Biochemist: A lone tyrosine stands among the residues of this site on Cmr5, a bacterial CRISPR type III-B protein. We have a 93-residue minibinder to set against it.

The target is MQTKEQQRAAFALECVERVFCNSMDKDTANFVVGVPTMILTNGLGQTLAFLLSKQKPGEDNKHTKTFKTIKAWLERQGIDKLNPDDENLVFLKKFADLKQRNYLRAQQEALAMLQWLKRYVRAFGEGED

The starting binder is MSYREFEDEFVDRLEDAVLRSYDNISEMNGDEEISRDEKRRLFRSFIREAREDGESFRILERSFESSSESGRAELFEDALVQGMIEFYDYLEQ

Structural biologist: That tyrosine is the target's Y103, on a largely helical surface that the binder meets mainly with helices 1 and 4. Every structure and outcome here comes from prediction, not from measurement.

Biochemist: The first step is M28L. In helix 1, the binder's M28 rests against the target's F95, A96 and Y103. Which way, if any, would binding move?

Structural biologist: Predicted binding stays put. Leucine keeps only Y103, so the other contacts seem dispensable. The starting design remains the running best.

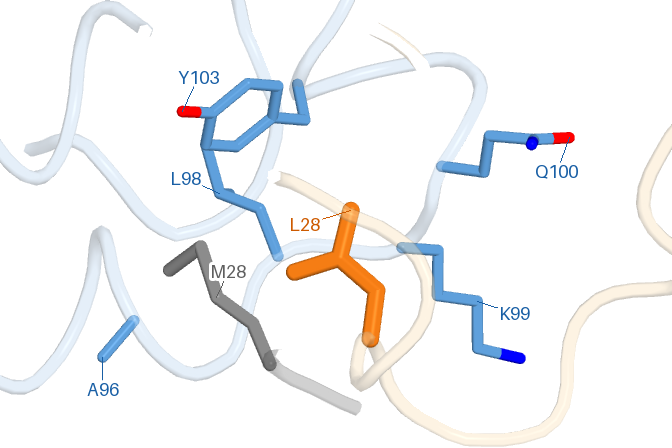
M28L near the target's A96, Q100 and Y103, with the old binder laid onto the new pose, the old side chain gray, the new one orange and target residues blue. These views use one predicted model apiece and draw its polar contacts as dashes; the discussion ignores those that don't recur across predictions.

Biochemist: L80, in helix 4, only grazes the target's L40. Does L80F cost us anything?

Structural biologist: Yes, a great deal of predicted binding, and the binder can no longer be placed reliably. The ring may be too bulky, though the contacts don't establish that.

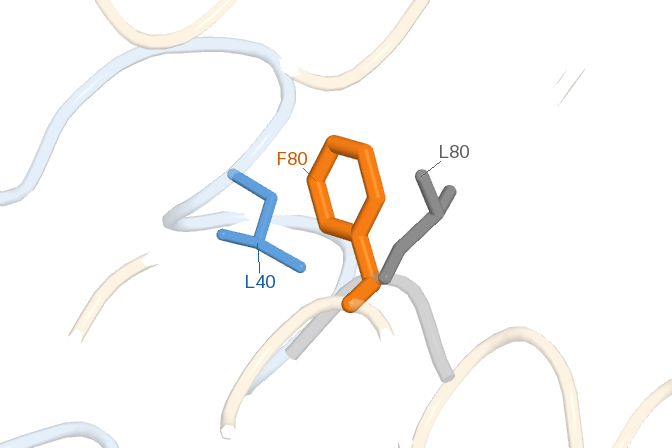
L80F beside the target's L40.

Biochemist: Next come E33D, D78G, D89N and E92D. Loop residue E33 touches the target's Q100. In helix 4, D78 and E92 form salt bridges with the target's K118 and R101, and D89 hydrogen-bonds to its Q108. Do these raise, lower or preserve binding?

Structural biologist: They lower it in the prediction, leaving the pose uncertain. Glycine gives up a charge and may loosen the helix, but no single mutation can be blamed.

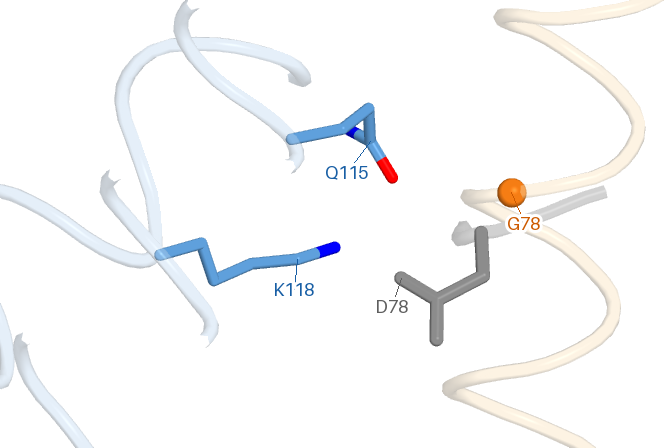
D78G with the target's Q115 and K118.

Biochemist: Take I25Y, K39D, V81Y and E92Q. I25 lies against the target's Q100, Y103 and L104, and V81 against its P36, L40, L111 and Q115. K39, in helix 2, has no lasting contact, and E92 pairs with the target's R101. Does this variant bind less well than the running best?

Structural biologist: Yes, far less well by prediction, with no dependable pose. Tyrosines might crowd those snug positions, although the charge changes could also contribute.

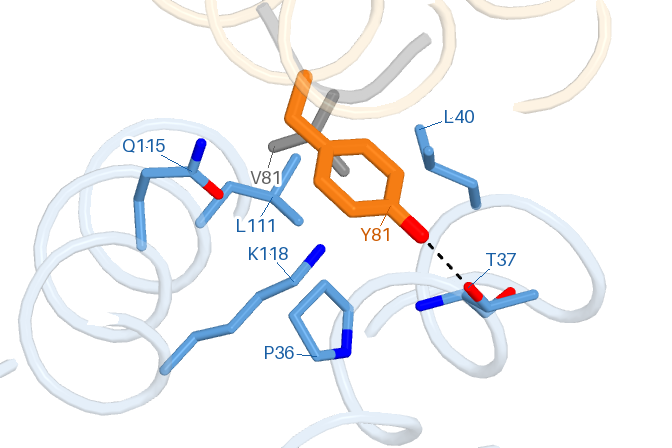
V81Y among the target's P36, L40, L111 and Q115.

Biochemist: N29, in helix 1, hydrogen-bonds to the backbone of the target's L98. Is N29T likely to be harmful?

Structural biologist: No, it is predicted to help greatly, and becomes the running best. Threonine loses that bond and merely brushes the target's F95, A96 and L98. However, the binder's N24 gains the target's G43 and Q46, and M28 also reaches Q46. The compact side chain may let helix 1 settle more favorably.

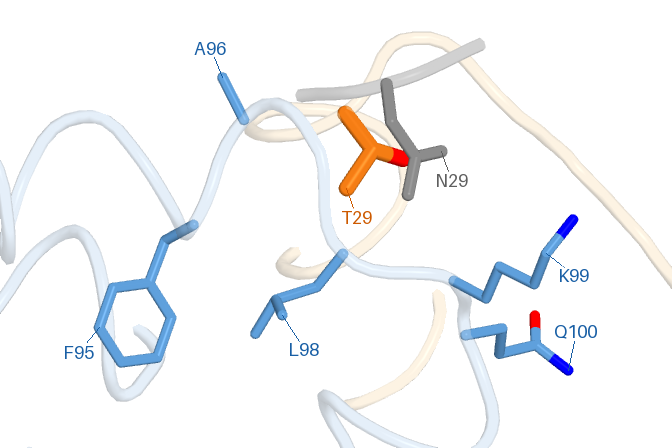
N29T near the target's F95, A96 and L98.

Biochemist: Now I25A alone, trimming the isoleucine that meets the target's Q100, Y103 and L104. Where would binding go?

Structural biologist: Upward, in the model, so we carry it forward. Alanine retains Y103 and L104. The binder's S26 now hydrogen-bonds to the target's Q100, and T29 settles against its L98 and Y103. Less bulk probably allows a closer approach.

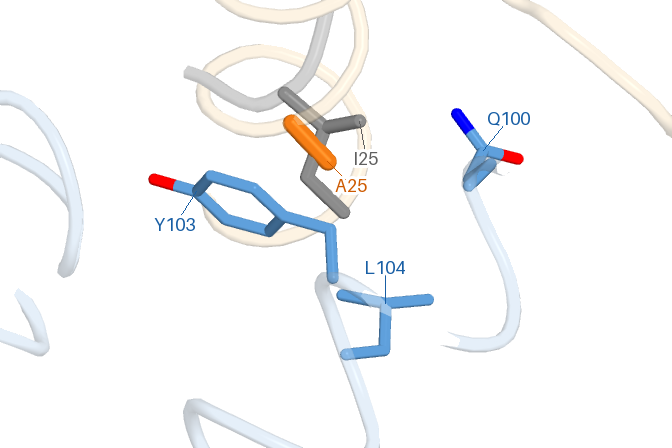
I25A facing the target's Q100, Y103 and L104.

Biochemist: Consider Y22L, N24L, A25G and D89N. On the target, Y22 touches Q100 and L104, while N24 contacts N42 and G43 and hydrogen-bonds with T41 and Q46. A25 meets Y103 and L104, and D89 bonds to Q108. Is there a cost?

Structural biologist: Yes, a large predicted loss. L22 and N89 still reach their partners, but L24 keeps only the target's N42, and G25 scarcely meets its Y103. The binder's R20, D31 and E33 lose contacts too. Lost hydrogen bonds and a more flexible helix are plausible, inseparable causes.

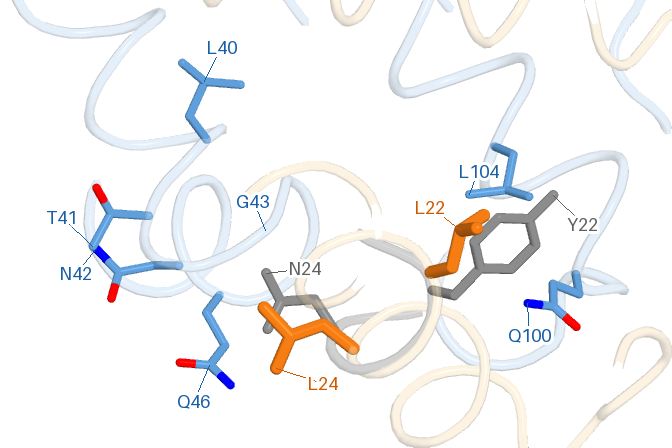
N24L and Y22L with the target's T41, N42, Q46, Q100 and L104.

Biochemist: Y22F removes the hydroxyl from the ring touching the target's Q100 and L104. Does it raise, lower or preserve binding?

Structural biologist: It preserves predicted binding. Phenylalanine keeps both contacts, suggesting the hydroxyl adds little. The running best keeps tyrosine.

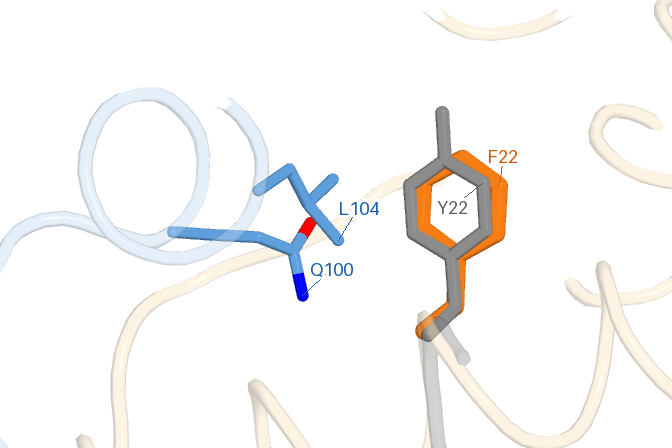
Y22F against the target's Q100 and L104.

Biochemist: R20, in helix 1, leans on the target's T41. Does the R20M variant bind less well?

Structural biologist: Yes, less well, as modelled. Methionine still touches T41, but the binder's distant I85 loses its backbone hydrogen bond to the target's Q108. The local contacts don't explain the decline.

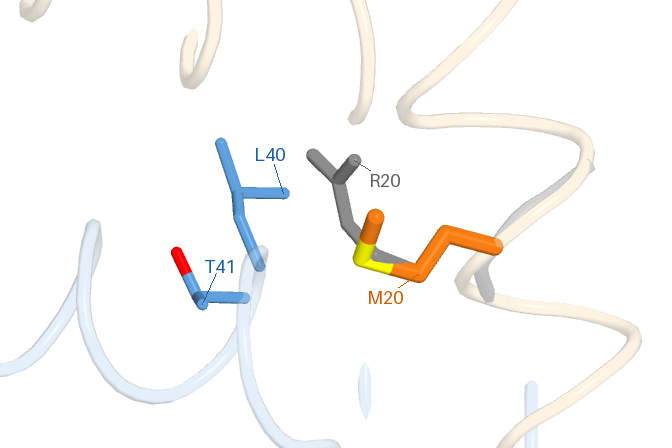
R20M beside the target's L40 and T41.

Biochemist: This step combines R20S, N24S, T29Y and V81S. On the target, R20 meets T41, N24 reaches T41 through G43 and Q46, T29 touches L98 and Y103, and V81 contacts P36, L111 and Q115. Likely harmful?

Structural biologist: Yes, severely so by prediction, and no trustworthy pose emerges. The serines may strip away contact surface while tyrosine crowds position 29, but their shares are unknown.

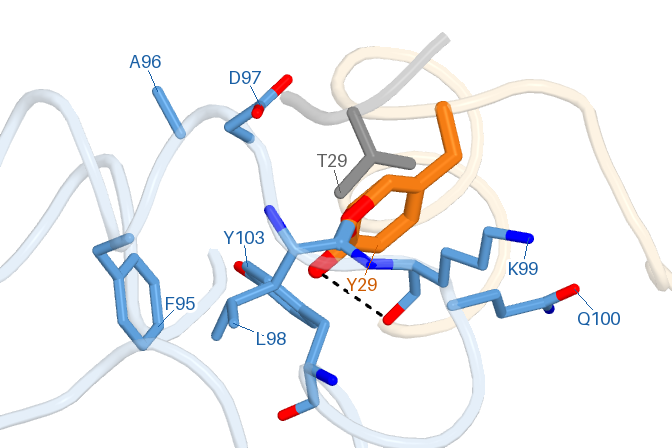
T29Y near the target's F95, L98, Q100 and Y103.

Biochemist: E33S shortens the loop residue resting on the target's Q100. Which direction would binding take?

Structural biologist: Neither; computed binding is about level. Serine hardly reaches Q100, while the binder's A25 picks up that contact. The charge seems unnecessary, but the running best stands.

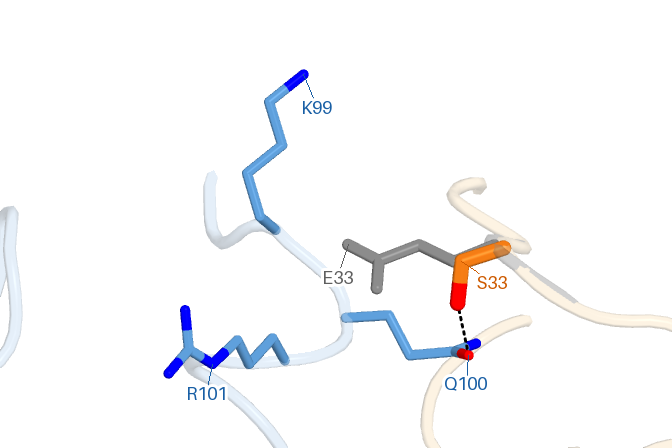
E33S with the target's K99, Q100 and R101.

Biochemist: What about M28E, E32D, Q82E and Y88L? M28 now touches the target's G45, Q46, F95 and Y103, and loop residue E32 skims its Q100. In helix 4, Q82 has no steady partner, while Y88 lies along the target's L104 and Q108 and hydrogen-bonds to its Q107. Do we lose anything?

Structural biologist: No, predicted binding gains, and all four enter the running best. E28 hydrogen-bonds to the target's Y103 and the backbone of G45 and Q46. E82 bonds to the target's Q115 and forms a salt bridge with its R119. L88 keeps L104 and Q108 without the Q107 bond, D32 changes little, and the binder's S26 and E74 each give up some contact. The new polar pairings may help, but this step isolates none.

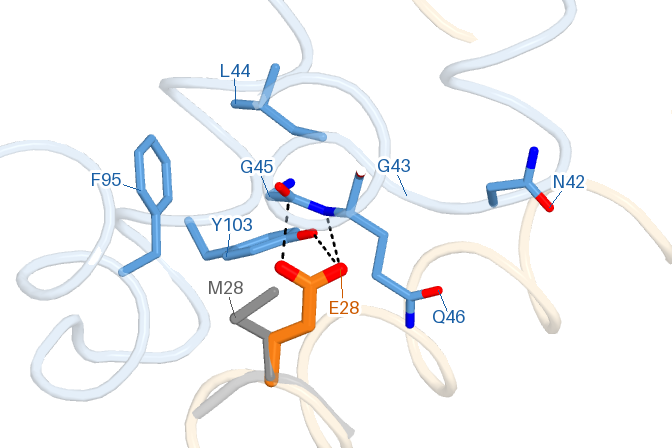
M28E with the target's G45, Q46, F95 and Y103.

Biochemist: Now S21V, E28D, E77K and E92I. S21, in helix 1, hydrogen-bonds to the target's Q107, and E28 to its G45, Q46 and Y103. E77, in helix 4, brushes the target's T37, and E92 only skims its R101, R105 and Q108. Is binding raised, lowered or preserved?

Structural biologist: Lowered, the prediction says. V21 trades its hydrogen bond for packing against the target's L104 and Q107. The shorter D28 keeps only the target's Y103, K77 stays marginal, and I92 meets the target's R105 and Q108. Unsatisfied polar groups could be responsible, though the mutations are confounded.

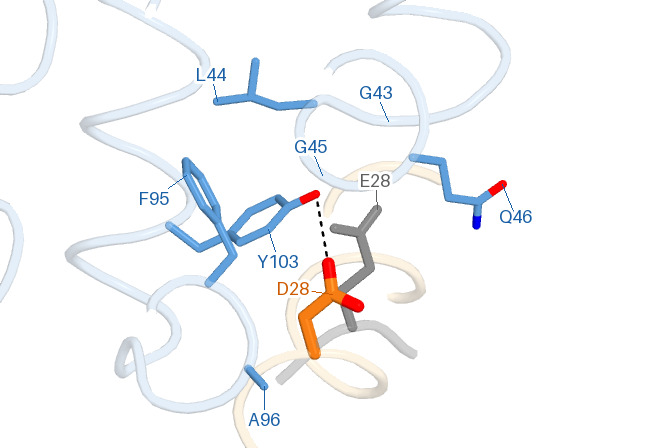
E28D near the target's G45, Q46 and Y103.

Biochemist: Take R20F, L80W, D89Q and L91Y. R20 touches the target's T41, L80 and D89 graze its L40 and Q108 respectively, and the backbone of L91, in helix 4, bonds to its R101. Does this variant bind less well?

Structural biologist: Yes, predicted binding is weaker. F20 spreads across the target's L40, T41 and N42, and W80 meets its T37 and L40. Q89 remains peripheral and Y91 loses contact. Despite some gains elsewhere, the binder's N24 and E28 leave the target's G43 and G45. The rings may displace helix 1.

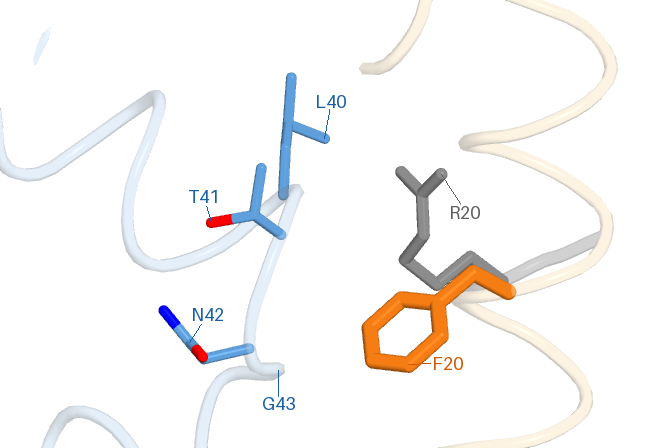
R20F beside the target's L40, T41 and N42.

Biochemist: E77R reverses the charge of a residue that just brushes the target's T37. Is harm likely?

Structural biologist: No, it is predicted to be neutral, and is not kept. Arginine finds no stable partner, so charge here probably matters little.

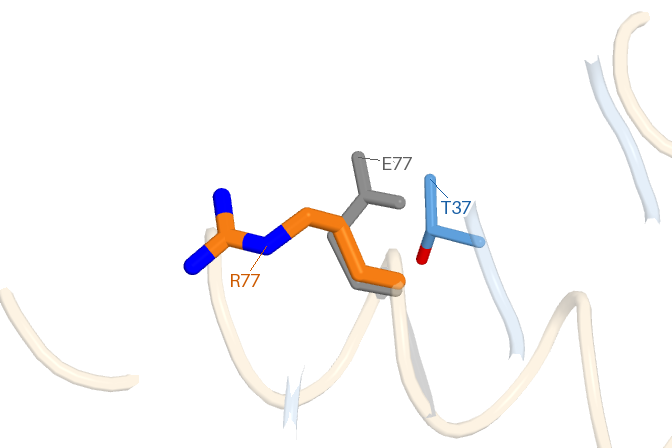
E77R near the target's T37.

Biochemist: E28M restores methionine where glutamate hydrogen-bonds to the target's G45, Q46 and Y103. How would binding move?

Structural biologist: It holds about steady in the prediction, so glutamate stays. Methionine nestles against those residues and the target's F95, while the binder's N24 gains hydrogen bonds with the target's N42 and Q46. Packing apparently can replace glutamate's bonds, suggesting the earlier gain owes more to E32D, Q82E or Y88L.

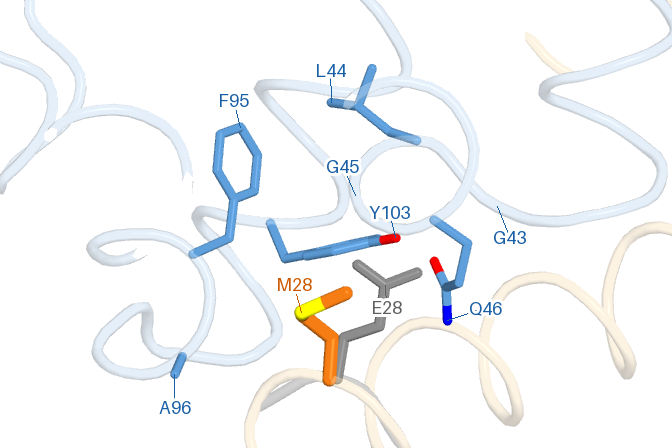
E28M with the target's G45, Q46, F95 and Y103.

Biochemist: Which design is best overall?

Structural biologist: The one carrying I25A, M28E, T29 from N29T, E32D, Q82E and Y88L. It is predicted to bind far better than the start, with a confidently modelled interface.

Its sequence is MSYREFEDEFVDRLEDAVLRSYDNASEETGDDEISRDEKRRLFRSFIREAREDGESFRILERSFESSSESGRAELFEDALVEGMIEFLDYLEQ

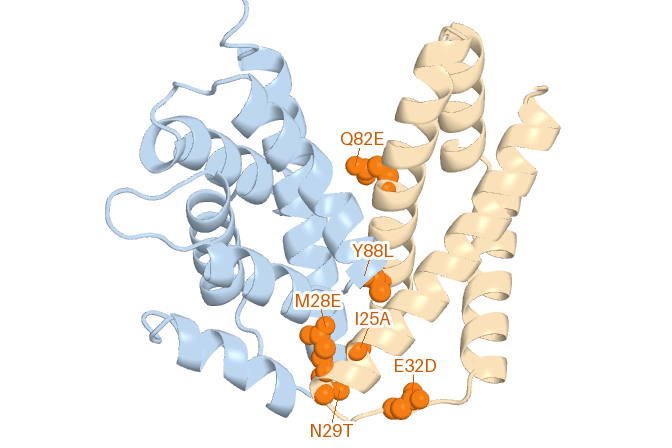
The final complex, target pale blue and binder pale orange, with side chains that differ from the start as orange spheres.

Biochemist: So what does this target want?

Structural biologist: On helix 1, the predictions favor compact residues facing the target's Y103, with alanine at 25 and threonine at 29. Position 28 accepts glutamate, methionine or leucine, position 22 accepts tyrosine or phenylalanine, and arginine beats methionine at 20. The binder's S21 and N24 look worth keeping, though they only change in groups.

On helix 4, the favored design sets hydrophobic V81, M84, I85 and L88 against the target's P36, L40, L104, L111 and A112. Its acidic E74, D78 and E82 pair with the target's R122, K118 and R119. None of those binder positions is tested alone. Positions 33 and 77 appear tolerant.

The predictions argue against phenylalanine at 80 and, more tentatively, against large rings at 20, 25, 29 or 81 and glycine at 25 or 78.